# Side-chain changes in a minibinder for a bacterial ABM domain protein

The target, a bacterial ABM domain-containing protein: MNQPAREQITLVEVLELTAPFEVFTAIIEAAARRLETEGVSTLLGVRFYGRPGDTEVGAVITFANASQVMDHIRMISGWPEFKALLGAAKPIDVRVYGKLGEDAHAWLRTMNVVSKVFENPVAGFVR

The starting design, an 89-residue minibinder: SEEIPEEFVENSYAFMLFMAKKGLLTPENVFKKMDYYFPGDKKKRVLMMDLLLKRVKKELKKKLSKEDKKNLKLLEKVFKEMKEEFKKE

Modelled complex:
């Protein structure tokens, strides 16, 4: 198993929409555009999944390592795009893949939405 | 002491501003959101409108584009209207 596969952190989330789907998509499009145009390096990627009419949407967020998770949270915490996202959707389930640091665990605990944690990588690869 | 966290007010403000920019800010949509946040709690709904109005008025003191000022004035108008709706016995 190569070093990236050993160290990567993945969060798999389900979010309940509390806003019209088109407003939610406008918010996440603005957030994604800002992440790209500002050259943000605190995550490897984020992907959102859903369809018009859905009341729940999916998100997959990947980080290169555990330290990036809190760095990313701290960086985006003041962003209007992130604040608007928290106003438009409520996380209801988070599954964690990889070993988080204590500060990231504490942050996630404040939301009380973590359903599963798989800390120990056993096999795989990342390009 | 305040029962509505400042962070919650800021997130709601940011969301409502996005709604205004998309042409989706109406009294009805604000009512639905406040009903979701504070079901059956008129007192908290009124308090939330006051906190949101304070946040909008703070932003209106800044130099703003014509577009931003228009959206903020819409927020102010709708929040004032909804405050009065929620105050009814």
């Amino acid at each position: 198993m190569n070093q990236p596969a050993r160290e990567q952190i993945t969060l798999v989330e389900v979010l309940e929409l509390t806003a019209p789907f088109e407003v939610f998509t406008a918010i996440i499009e603005a957030a994604a555009r800002r992440l790209e145009t500002e050259g943000v390096s605190t995550l490897l990627g984020v992907r959102f999944y859903g369809r018009p009419g859905d009341t729940e949407v999916g998100a997959v967020i990947t980080f290169a390592n555990a330290s990036q998770v809190m760095d990313h949270i701290r960086m985006i915490s003041g962003w209007p795009e992130f604040k608007a996202l928290l106003g438009a959707a409520k996380p209801i389930d988070v599954r964690v893949y990889g070993k988080l640091g204590e500060d990231a665990h504490a942050w996630l605990r404040t939301m009380n939405v973590v359903s599963k944690v798989f800390e120990n990588p056993v096999a795989g690869f990342v390009r | 002491s305040e029962e509505i966290p400042e962070e919650f007010v800021e997130n709601s403000y940011a969301f409502m501003l996005f709604m205004a920019k998309k042409g989706l800010l109406t009294p009805e949509n604000v009512f639905k959101k406040m009903d979701y946040y504070f079901p059956g709690d008129k007192k908290k709904r009124v308090l939330m409108m006051d906190l949101l109005l304070k946040r909008v008025k703070k932003e209106l003191k800044k130099k703003l584009s014509k577009e931003d000022k228009k959206n903020l004035k819409l927020l102010e108008k709708v929040f004032k209207e909804m405050k009065e709706e929620f105050k009814k016995e």

The site is largely nonpolar. It includes target V23, A26, I27 and A30 on one helical stretch, target P80, K83, A84, L86, G87 and A88 on another, and target loop residues T18 and A19.

From the binder's first helix, F15 and F18 reach across both stretches, A14 lies against target K83 and A84, and E10 forms a salt bridge with target K83. From its second helix, K33 and Y36 meet target T18. All structures and binding effects described here come from computation, and none has been measured.

Each trial alters the working design, meaning the best so far. Residues belong to the binder unless marked as the target's.

## Trial 1: P27K

P27K is expected to help, and it enters the working design. Neither proline nor lysine at this second-helix position keeps a steady hold on the target. Y36 gains a hydrogen bond to target E16, so the effect may be indirect, but the contacts do not establish a cause.

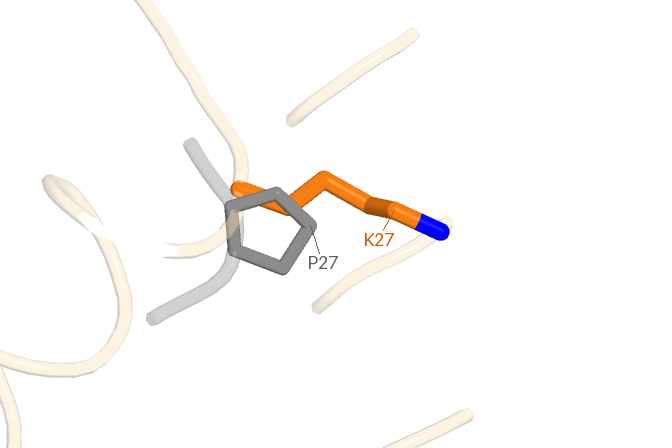
P27K, with the old side chain gray and the new one orange; target residues, blue in close-ups, are too distant to appear here. The close-ups each come from a single predicted structure, whose polar contacts are dashed; some don't hold up in repeat predictions, and the text doesn't count them.

## Trial 2: S12L/F15I

With S12L/F15I, computed binding goes down sharply. Position 12 has no lasting target contact before or after. I15 keeps most of the phenylalanine's neighbours but trades target A19 for A84, and E10 stops packing against target K83. A shorter, branched side chain may fill the space less well than a flat ring, though the two changes cannot be separated.

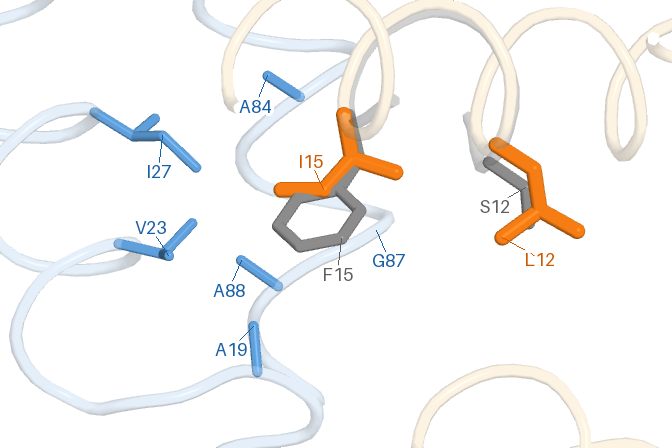
S12L/F15I, shown with target A19, V23, I27, A84, G87 and A88.

## Trial 3: F18V

F18V makes a poorer predicted binder. The phenylalanine spans target A26, I27 and A30, whereas valine reaches only the isoleucine. Alanines leave a helix surface low and open, and covering it probably takes a larger side chain.

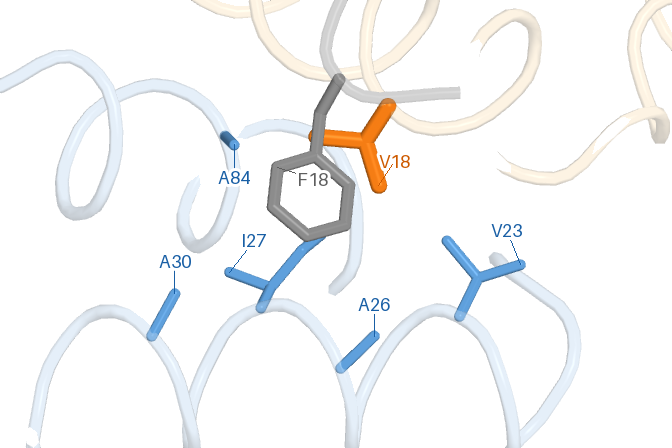
F18V beside target V23, A26, I27, A30 and A84.

## Trial 4: F15W

The F15W variant is far less likely to bind, by the model. Tryptophan still touches target A19, V23 and G87 but loses target I27 and A88. The larger ring apparently cannot settle between the helices as phenylalanine does.

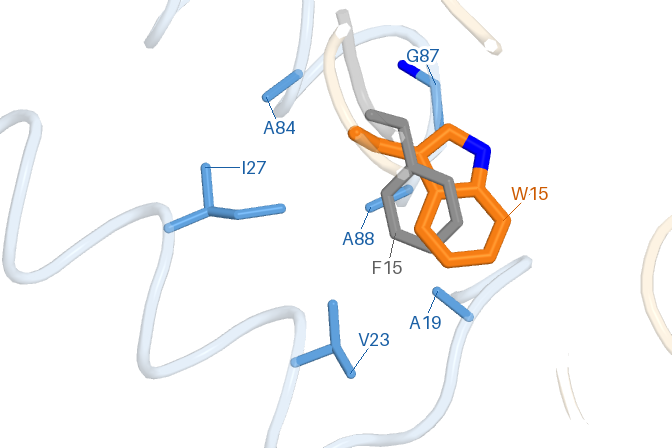
F15W among target A19, V23, I27, A84, G87 and A88.

## Trial 5: E10K/F18M

E10K/F18M is expected to hurt greatly. The variant cannot be placed reliably on the target, so its contacts are unknown. E10K puts a positive charge where glutamate pairs with target K83, and F18M removes the ring covering target A26, I27 and A30. Either change, or both, could be responsible.

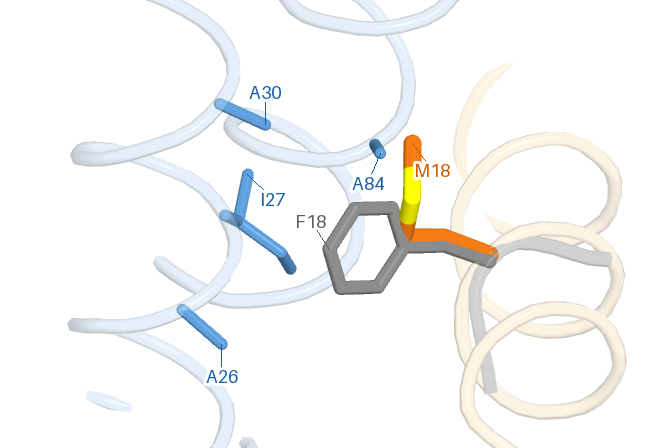
F18M, with the variant laid onto the working design's pose, near target A26, I27, A30 and A84.

## Trial 6: A14V

Computed binding goes down with A14V. Valine keeps the alanine's contacts with target K83 and A84 and adds target P80. However, E10 loses its salt bridge and Y36 its hydrogen bond to target E16, while F18 and L24 pick up contacts. Extra bulk at this close approach may shift the binder's seating.

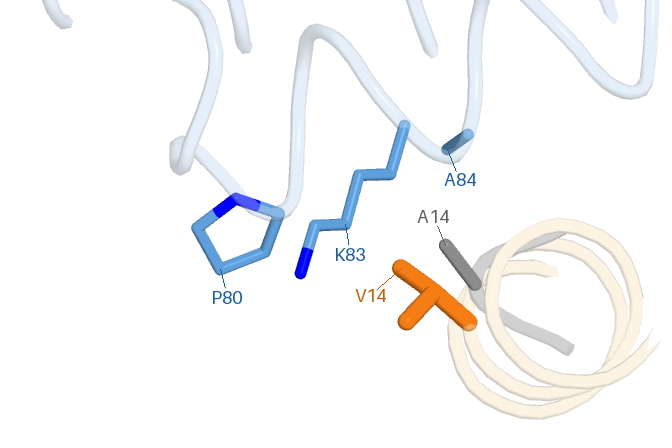
A14V against target P80, K83 and A84.

## Trial 7: N11M/F18W

N11M/F18W yields a much poorer predicted binder. In the working design, N11 rests on target L86 and F18 on target A26, I27 and A30. No trustworthy arrangement emerges for the variant, so crowding by tryptophan is only a guess, and the methionine may matter too.

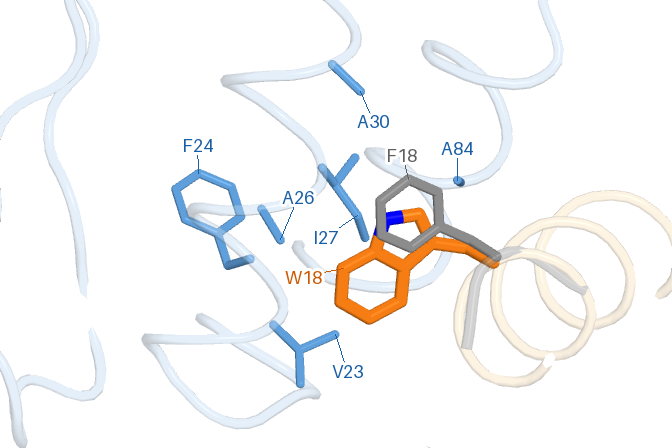
F18W, with the variant overlaid on the working design's pose, near target V23, F24, A26, I27, A30 and A84.

## Trial 8: K33H

With K33H, computed binding goes up, and the change is carried forward. Lysine hydrogen-bonds to target T18 and to the backbone of target T18 and G87. Histidine instead lies against target G87, while N29 gains contact with target P20 and Y36 packs against target E16. A compact, mostly neutral ring may suit this spot because it sheds water more easily than a charged amine.

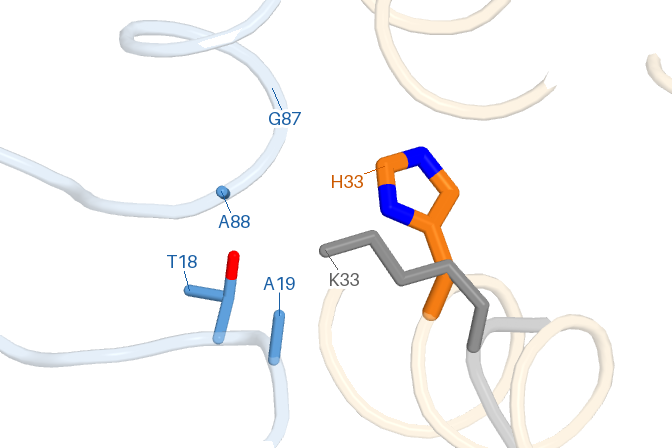
K33H near target T18, A19, G87 and A88.

## Trial 9: S12I/F31R

S12I/F31R gives a better predicted binder, and both changes join the working design. Unlike serine, I12 reaches target G87, where the lack of a side chain leaves backbone open to packing. Position 31 has no steady target contact in either form. Elsewhere, H33 gains contact with target T18 and Y37 hydrogen-bonds to it, while N29 leaves target P20. The new contacts plausibly help, but neither change can be credited alone.

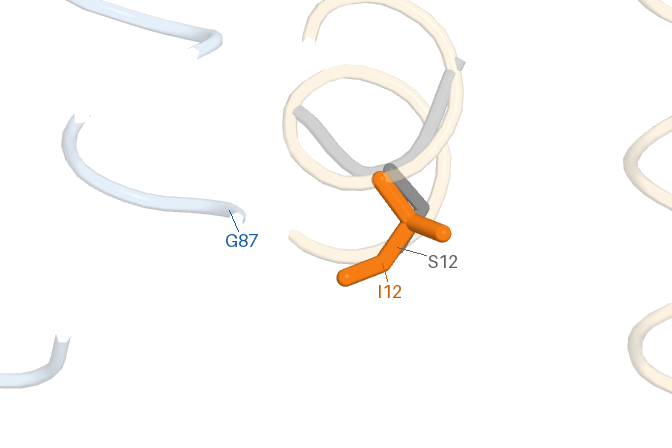
S12I next to target G87.

## Trial 10: F18M

On its own, F18M is expected to hurt. Methionine retains target I27 and A30, loses target A26, and reaches target E81 and A84. The flexible chain probably covers this surface less effectively than a rigid ring. The drop is milder than in trial 5, suggesting that E10K contributes there, although the working design has since changed.

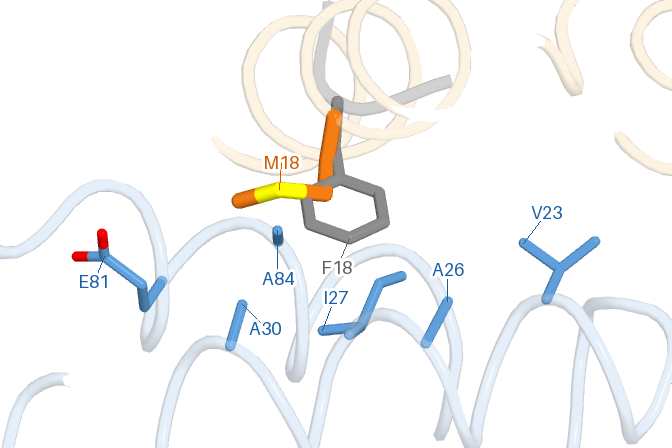
F18M with target V23, A26, I27, A30, E81 and A84.

## Trial 11: Y37I

Y37I leaves the design less likely to bind, by the model. Tyrosine both touches target T18 and hydrogen-bonds to it. Isoleucine, shorter and without a hydroxyl, does neither, which likely explains the loss.

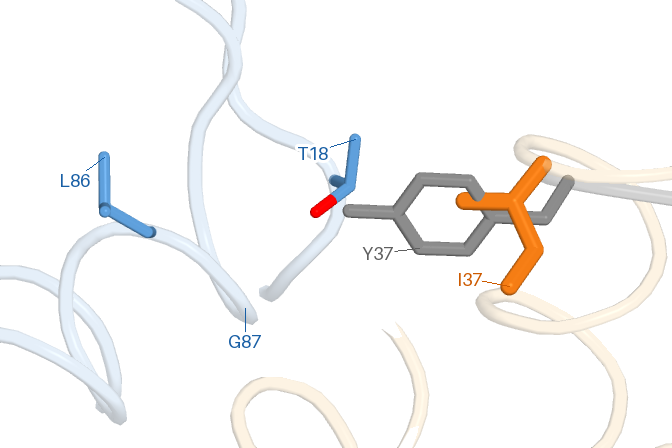
Y37I near target T18, L86 and G87.

## Trial 12: Y36N

Computed binding stays about the same with Y36N, and the working design keeps its tyrosine. Asparagine still touches target T18 and adds a hydrogen bond to its backbone, but H33 loses its packing there. The gain and loss may cancel.

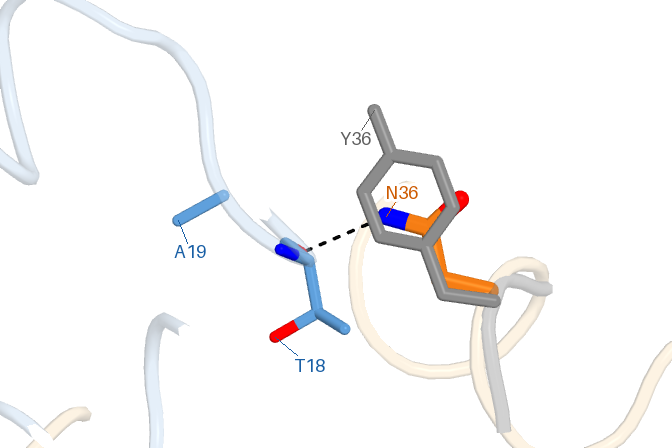
Y36N beside target T18 and A19.

## Trial 13: F15W

F15W, now made in the updated working design, again sends computed binding far down. Tryptophan adds a hydrogen bond to the backbone of target G87, and N29 regains target P20, but the ring's contact with target I27 disappears. Both tryptophan trials share that loss, which points to a poor fit that a hydrogen bond cannot repay.

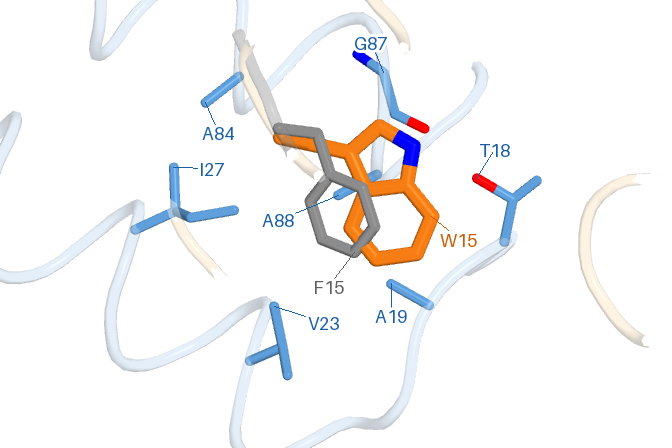
F15W among target T18, A19, V23, I27, A84, G87 and A88.

## Trial 14: F15Y/H33M

The F15Y/H33M variant is a far poorer predicted binder. Y15 keeps the phenylalanine's neighbours except target A84. M33 touches target T18 but lacks the hydrogen bond that H33 now makes to the backbone of target G87, and Y37 loses its bond to target T18. A hydroxyl in nonpolar surroundings and the lost bonds are both plausible costs, which this trial cannot tell apart.

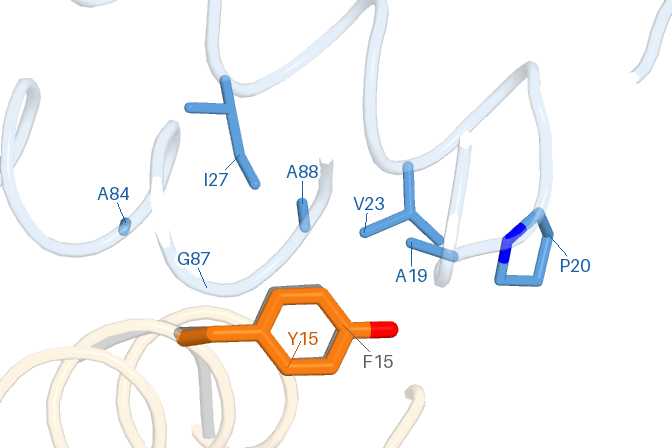
F15Y with target A19, P20, V23, I27, A84, G87 and A88.

## Trial 15: F15R/L24Y

F15R/L24Y is expected to hurt severely, and the model finds no dependable placement for it. Beforehand, F15 sits at the nonpolar centre of the site, while loop residue L24 only grazes target V23. Burying arginine's charge seems the likelier problem, though L24Y is not tested alone.

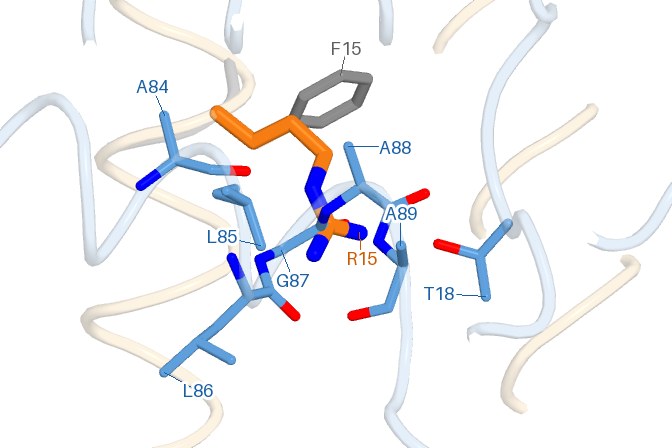
F15R, with the variant superposed on the working design's pose, near target T18 and A84 through A89.

## Trial 16: Y37L

Y37L lowers computed binding. Like isoleucine, leucine gives up both the packing and the hydrogen bond at target T18. Together, the two results suggest that this position needs tyrosine's reach, its hydroxyl, or both.

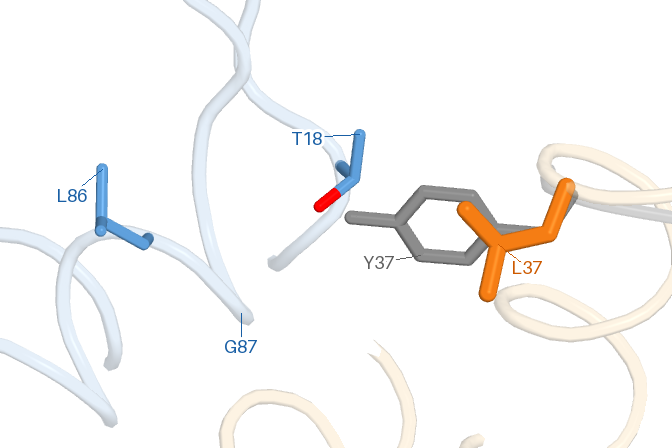
Y37L near target T18, L86 and G87.

## Trial 17: A14I

With A14I, the design is much less likely to bind, by the model. Isoleucine keeps target K83 and A84 and adds target P80, while F18 gains target A84 and L24 gains target V23. These added contacts do not explain the drop. Since valine hurts and the larger isoleucine hurts more, limited room is a reasonable inference.

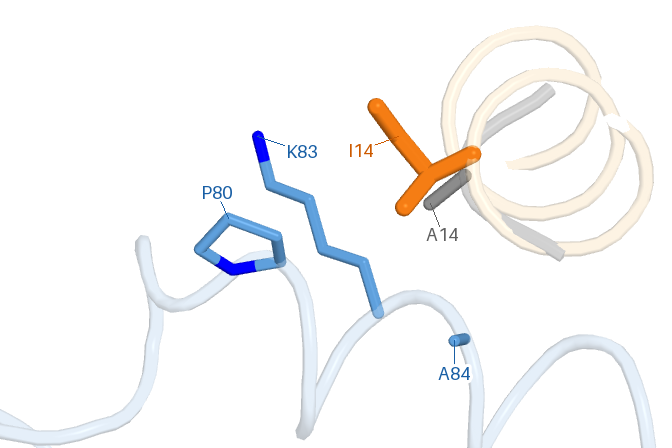
A14I against target P80, K83 and A84.

## The final design: S12I/P27K/F31R/K33H

The best design overall is the one from trial 9, a far better predicted binder than the start, with a confidently modelled interface.

Its sequence: SEEIPEEFVENIYAFMLFMAKKGLLTKENVRKHMDYYFPGDKKKRVLMMDLLLKRVKKELKKKLSKEDKKNLKLLEKVFKEMKEEFKKE

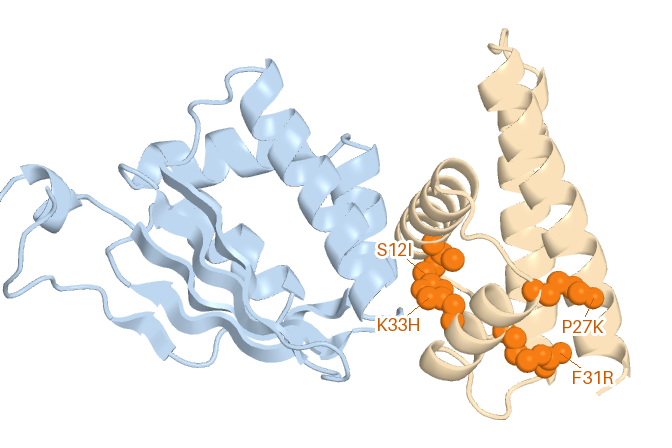
The final complex, with the target pale blue, the binder pale orange and the S12I/P27K/F31R/K33H side chains as orange spheres.

## What this target wants from a binder

The predictions favor a first helix with phenylalanine at 15, between the target's helical stretches, and at 18, over target A26, I27 and A30. They also favor a small alanine at 14, facing target K83 and A84. N11, I12 and M19 complete this face.

On the second helix, the favored residues are histidine at 33, beside target T18 and G87, and tyrosine at 37, hydrogen-bonded to target T18. Position 36 accepts tyrosine or asparagine. K27 is expected to help without steady target contact, while I12 and R31 are supported only as a pair.

The predictions argue against branched bulk at 14, tryptophan at 15, valine or methionine at 18, and aliphatic residues at 37. Isoleucine, tyrosine or arginine at 15, tryptophan at 18 and lysine at 10 also look risky, though each appears only alongside another change.